The phosphorylation site of the PTS HPr component from Blautia poses a mixed chemical problem. Exposed hydrophobic side chains lie among acidic and basic ones, so a binder has to cover a greasy patch while accommodating the charges around it. The binder here is an antibody Fv. All structures and binding outcomes below come from prediction, and nothing has been measured.

Target: MDRFFIELNTQERVEEYLRIMGKYEGDVKILAGDYEVDGKSVLGIFSLDLSHPVEIILYAADEEIKKRLEKFRV

Starting design: VH: EVQLQESGPSLVKPSQTLSLTCSVTGDSFNSNEISWIRKFPGNKLEYMGYILNKGQTKYHPSLKSRISITRDTSKNQHYLQLSSVTTEDTATYYCANTDLDYWGEGTLVTVSA VL: DIVLTQSPATLSVTPGDSVSLSCRASQSVLTFLHWYQQKSHESPRLLIKYADILESGIPSRFSGSGSGTDFTLSINSVETEDFGMYFCQQLSTPPLTFGGGTKLEIK

In silico complex, binder last:
Amino acid sequence: MDRFFIELNTQERVEEYLRIMGKYEGDVKILAGDYEVDGKSVLGIFSLDLSHPVEIILYAADEEIKKRLEKFRV
Amino acid sequence: EVQLQESGPSLVKPSQTLSLTCSVTGDSFNSNEISWIRKFPGNKLEYMGYILNKGQTKYHPSLKSRISITRDTSKNQHYLQLSSVTTEDTATYYCANTDLDYWGEGTLVTVSA
Amino acid sequence: DIVLTQSPATLSVTPGDSVSLSCRASQSVLTFLHWYQQKSHESPRLLIKYADILESGIPSRFSGSGSGTDFTLSINSVETEDFGMYFCQQLSTPPLTFGGGTKLEIK
Repeated sequence: MDRFFIELNTQERVEEYLRIMGKYEGDVKILAGDYEVDGKSVLGIFSLDLSHPVEIILYAADEEIKKRLEKFRV
Repeated sequence: EVQLQESGPSLVKPSQTLSLTCSVTGDSFNSNEISWIRKFPGNKLEYMGYILNKGQTKYHPSLKSRISITRDTSKNQHYLQLSSVTTEDTATYYCANTDLDYWGEGTLVTVSA
Repeated sequence: DIVLTQSPATLSVTPGDSVSLSCRASQSVLTFLHWYQQKSHESPRLLIKYADILESGIPSRFSGSGSGTDFTLSINSVETEDFGMYFCQQLSTPPLTFGGGTKLEIK
């Protein structure tokens, strides 16, 4: 299980993030304030306040996915 | 794997409320997030709305005054209510997860006098 | 609302042919576009996520391409099980909308 903060503050960053997560086989959550959503769901992610960094939790280890997410990491 | 099953009456009279249940079974990480979609005669699909993990709902604007999506998490059931139906609401109704990769079998609802 | 226009409305082919189905959006949806298959008396089945990502369990003869307003679903060497309806869906802008569908039928 890997946890870190990411910045998804534009529609283009959300698009790139979701495309990366479309290839991830594990479960993922995104946490923002009191909210918790499926990190693979575009509807869930757009329900969050994305003007600030959000916390991602990757439940299955995947170093390639983590590497691809580094550009979003804060 | 998650399974979704719609249930409810297949015939509803005009002006009544259409009420459907979506039962969720199986192992699902986010089984509390459900969408409702309908397919009209002629193969036109309409995304009706959804409910998220924290109970937030979003509805198609044309349905907003008539639609309610709710759930009972203790029963793993979700509910669709559509009030004041007309024959134009005749359709096959589906529930699905919000990623739209798991769909129920669909249930045909006919609105007829 | 974003209008998705699918063409052709009907495509008649022989098994073994390769085909392309078009979906055009009335404004940019980036790559927030999914493709579904629906056979008679079945629920829609997700084929392609986000324009070009093959859903797990879908045969590799299916592929997608495009971004912005123009998208293509390709089927390389159509099999008899592939006949049915194909729909695109945008997830960029509420309300979420579907295309009118393309019917793939045997020639």

Numbering runs sequentially along each chain rather than following an antibody scheme. Each variant is built on, and compared with, the working design, which is the best one so far.

## Light-chain D52Y

D52Y, in CDR-L2, is predicted to leave the stability of the complex about the same. The aspartate forms a salt bridge with R19 on a target helix, whereas tyrosine finds no steady partner. The ion pair appears dispensable, perhaps because water competes well for such charges. The working design keeps D52.

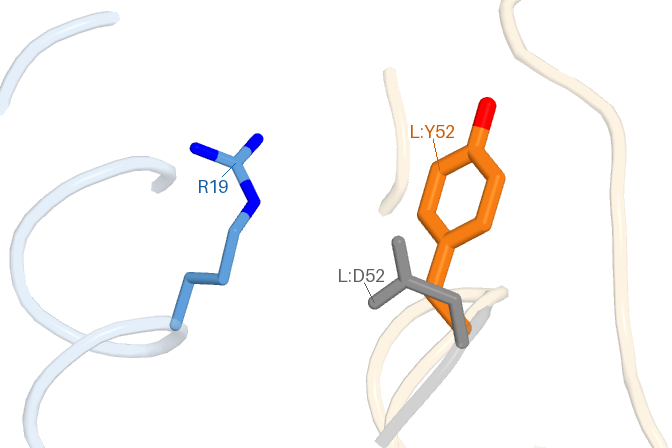
Light-chain D52Y beside target R19, with the old side chain in gray, the new one in orange and the target in blue. These views use one predicted model apiece and draw its polar contacts as dashes; the text counts only contacts that most of the models share.

## Light-chain L91P

Predicted stability hardly moves with L91P in CDR-L3. Leucine rests against target V42, while proline only grazes V42 and L43. Light-chain F32 gains contact with target L18, among other small shifts, which may offset the loss. The mutation is not kept.

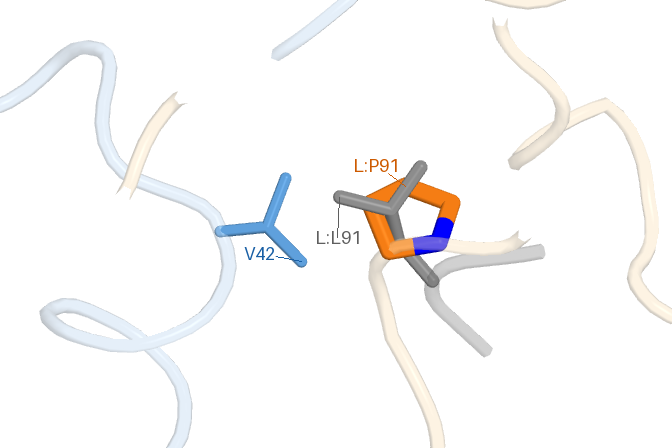
Light-chain L91P with target V42.

## Light-chain T31E

The CDR-L1 mutation T31E is predicted to be roughly neutral. Threonine hydrogen-bonds to target E15 through both side chain and backbone. Glutamate retains the backbone bond and adds a salt bridge to target R19, but it also puts a negative charge beside E15. Attraction and repulsion plausibly cancel, and T31 stays.

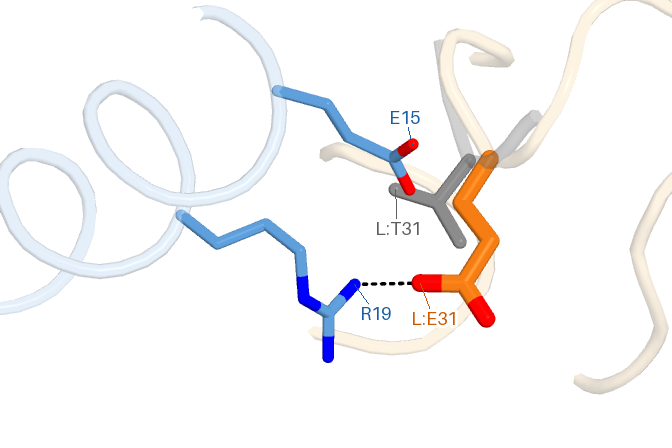
Light-chain T31E with target E15 and R19.

## Heavy-chain Q56I

Q56I, in CDR-H2, makes no appreciable difference to predicted stability. Glutamine brushes target Y35 and S47, and isoleucine settles against Y35. Meanwhile heavy-chain T98 loses contact with target L43. The new nonpolar contact brings no net benefit, so Q56 remains.

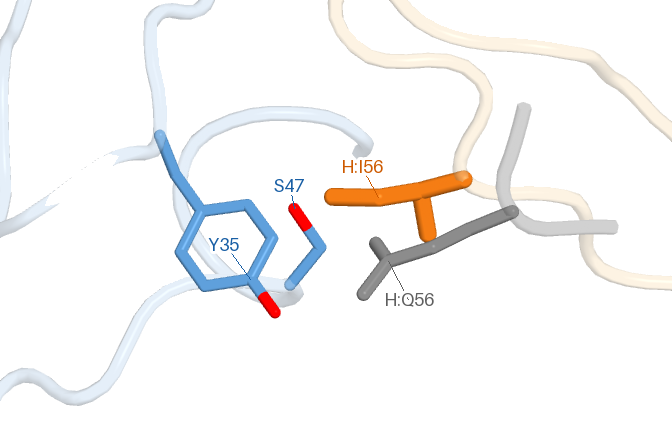
Heavy-chain Q56I with target Y35 and S47.

## Light-chain L91G

L91G is predicted to destabilize the complex. With no side chain, glycine makes only marginal contact with target V42. Proline also gives up most of that contact without penalty, so this loss alone is an incomplete explanation. Glycine may leave a larger gap or loosen CDR-L3, where proline supplies some bulk and rigidity. The working design retains leucine.

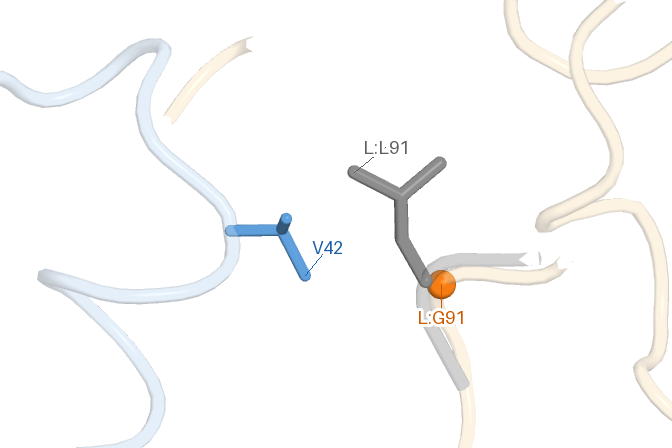
Light-chain L91G with target V42.

## Light-chain S92A

With S92A in CDR-L3, the complex is predicted to be about as stable as before. Serine lies just within reach of target Q11, and the alanine variant makes a backbone hydrogen bond to it. Such a bond needs no particular side chain, and the serine hydroxyl seems to contribute little. The mutation is set aside.

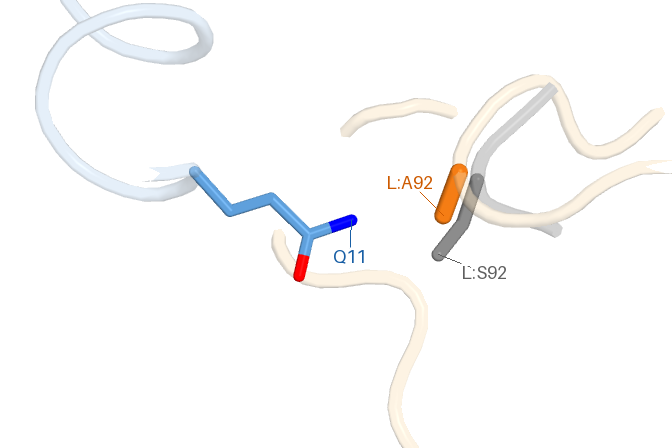
Light-chain S92A with target Q11.

## Light-chain L30I

L30I, in CDR-L1, is predicted neither to stabilize nor to destabilize the complex appreciably. Both isomers lie against target Q11 and E15, which suggests that this contact is insensitive to where the side chain branches. L30 stays.

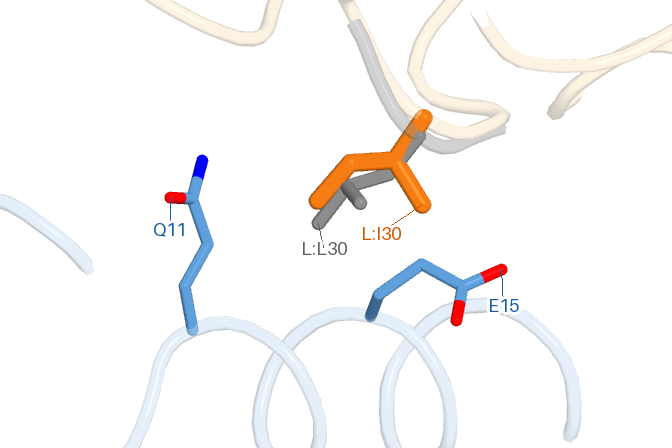
Light-chain L30I with target Q11 and E15.

## Heavy-chain L100F

The CDR-H3 mutation L100F is predicted to stabilize the complex. Leucine has no persistent contact with the target, but phenylalanine reaches target L43, which heavy-chain Y50 and light-chain L96 also touch. The larger ring probably helps enclose this hydrophobic side chain and shield it from water. Next door, heavy-chain D99 shifts its packing from target S41 to K40. F100 enters the working design.

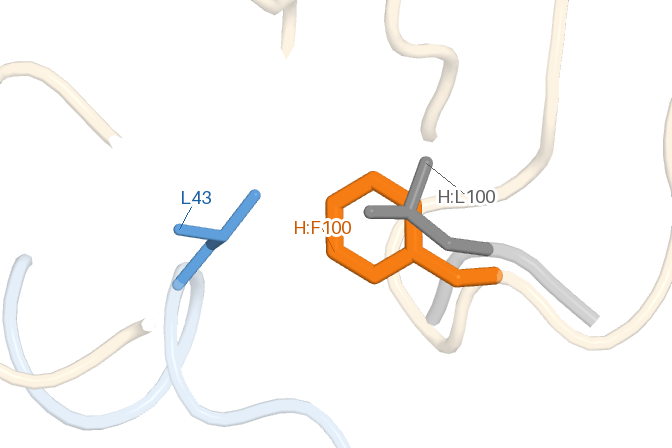
Heavy-chain L100F with target L43.

## Light-chain L91W

Tryptophan at this position, L91W, is predicted to destabilize the complex. It touches target L43 as well as V42, and the heavy chain gains polar contacts with target S47 and E36. However, light-chain F32 loses target Q11, and heavy-chain L52 moves from target G44 to Y35. The contacts do not settle the cause, but changes across both chains suggest that the bulky ring disturbs the fit. Leucine is retained.

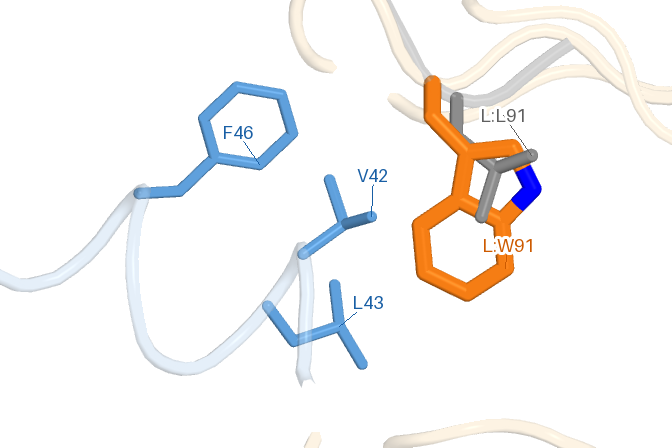
Light-chain L91W with target V42, L43 and F46.

## Light-chain S56Y

No real change in stability is predicted for S56Y in CDR-L2. Serine sits at the fringe of the interface, skimming target E25, and tyrosine makes no lasting contact. An aromatic ring presumably offers little without a surface to cover. S56 remains.

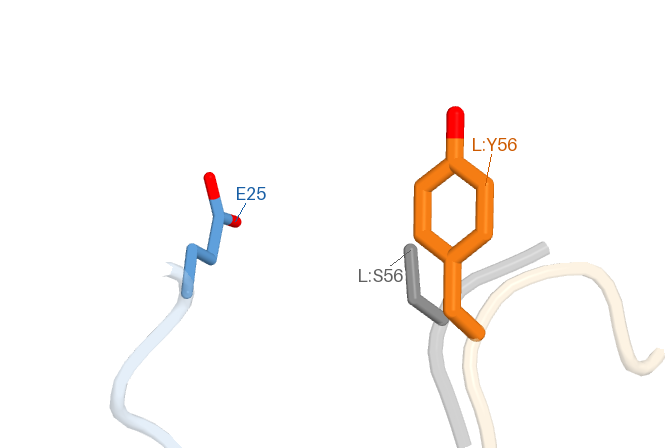
Light-chain S56Y with target E25.

## Light-chain S92L

S92L is predicted to stabilize the complex. In the current working design, serine makes a backbone hydrogen bond to target Q11. Leucine replaces this with packing against Q11 and target F46, while light-chain F32 gives up its own Q11 contact. Since alanine is neutral here, the benefit likely comes from a nonpolar side chain long enough to reach F46, rather than from removing the hydroxyl. L92 is carried forward with heavy-chain F100.

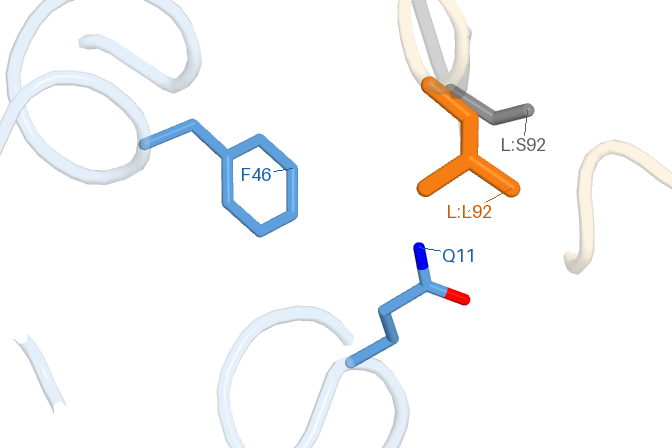
Light-chain S92L with target Q11 and F46.

## Light-chain Y50F

Y50F in CDR-L2 leaves predicted stability essentially unchanged. Either ring lies against target L18 and R19, and the backbone hydrogen bond to R19 persists. Phenylalanine also touches target V42, without evident benefit. The hydroxyl appears unnecessary, but the working design keeps tyrosine.

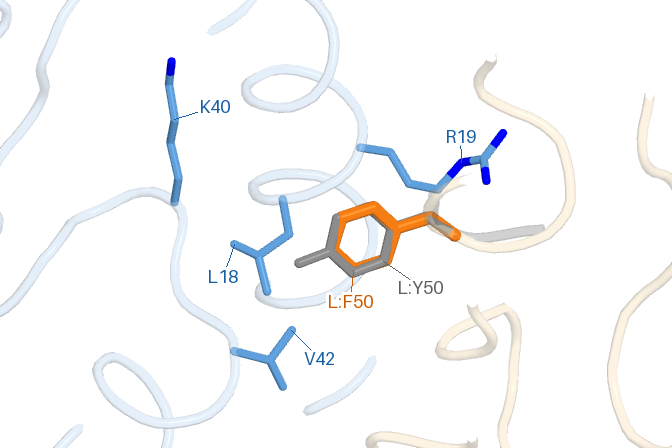
Light-chain Y50F with target L18, R19, K40 and V42.

## Heavy-chain Y50F

The same substitution in CDR-H2, heavy-chain Y50F, is also predicted to be about neutral. Both rings contact target L43, so the hydroxyl again seems to matter little. Nearby, heavy-chain K54 exchanges its contact with target Y35 for a salt bridge to E36, and heavy-chain L52 picks up target Y35 and V37. The mutation is not adopted.

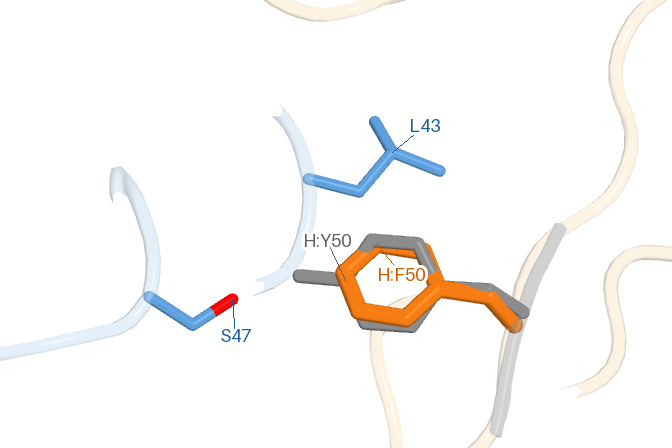
Heavy-chain Y50F with target L43 and S47.

## Light-chain F32S

The complex is predicted to be destabilized by F32S in CDR-L1. Phenylalanine spans target V14, E15, V42 and F46, bridging helical segments, whereas serine scarcely reaches E15. A small polar side chain probably leaves this hydrophobic surface poorly covered. New hydrogen bonds from heavy-chain Y50 to target S47 and the L43 backbone do not make up the difference. F32 stays.

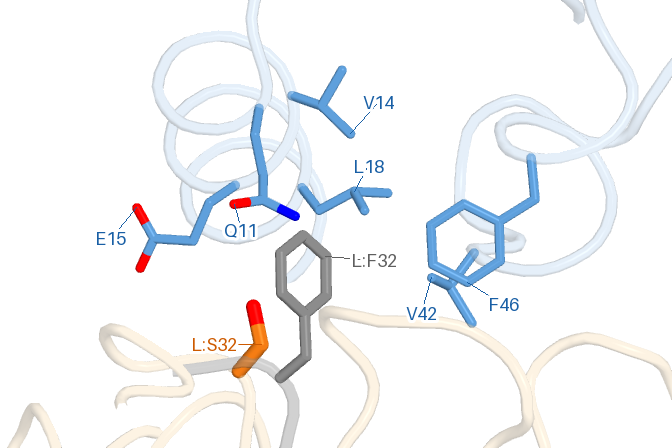
Light-chain F32S with target Q11, V14, E15, L18, V42 and F46.

## Heavy-chain D99Q

D99Q, in CDR-H3, is predicted to stabilize the complex. Aspartate touches target K40 and hydrogen-bonds to the target S41 backbone, but its charge sits close to that of target D38. Glutamine gives up the S41 bond, keeps the K40 contact, and both hydrogen-bonds to and lies against D38. Replacing a repelling carboxylate with a neutral hydrogen-bond donor is the likely reason for the gain. Q99 joins the working design.

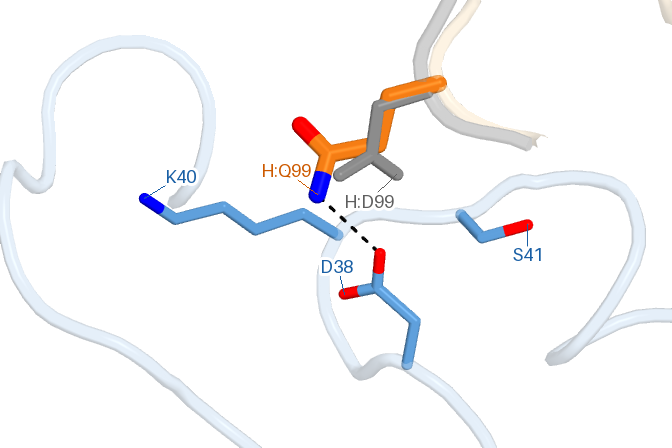
Heavy-chain D99Q with target D38, K40 and S41.

## The final design

The best design combines heavy-chain L100F and D99Q with light-chain S92L. It is predicted to form a far more stable complex than the starting design, and its interface is modelled with confidence.

Final design: VH: EVQLQESGPSLVKPSQTLSLTCSVTGDSFNSNEISWIRKFPGNKLEYMGYILNKGQTKYHPSLKSRISITRDTSKNQHYLQLSSVTTEDTATYYCANTQFDYWGEGTLVTVSA VL: DIVLTQSPATLSVTPGDSVSLSCRASQSVLTFLHWYQQKSHESPRLLIKYADILESGIPSRFSGSGSGTDFTLSINSVETEDFGMYFCQQLLTPPLTFGGGTKLEIK

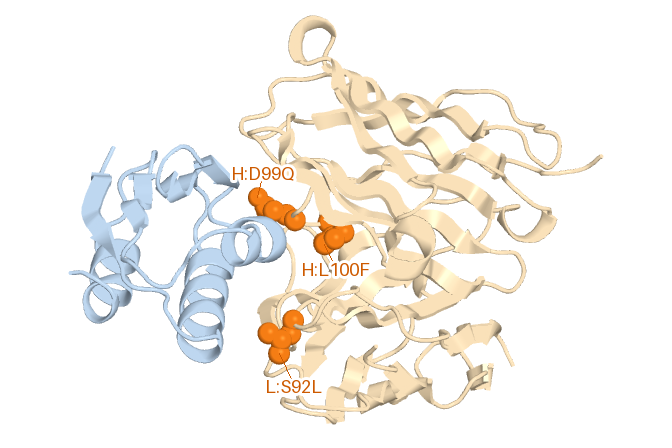
The whole final complex, with the target in pale blue, the binder in pale orange and side chains that differ from the start as orange spheres.

## What the target wants

The predictions favor thorough coverage of the target's hydrophobic patch. An aromatic ring at light-chain 32 covers target V14, V42 and F46, and leucine at light-chain 92 adds to the cover on F46. Phenylalanine at heavy-chain 100 helps surround target L43. Light-chain 91, beside target V42, suits a medium-sized nonpolar residue, with leucine and proline comparable. Position 50 of either chain accepts tyrosine or phenylalanine.

Among the polar contacts, the predictions favor a neutral donor such as glutamine at heavy-chain 99, facing target D38. Neither removing a salt bridge to target R19 nor adding one beside E15 has much predicted effect, and the same holds for the larger or greasier residues tried at position 56 of each chain. They disfavor an acid at heavy-chain 99, a small polar residue at light-chain 32, and either glycine or tryptophan at light-chain 91.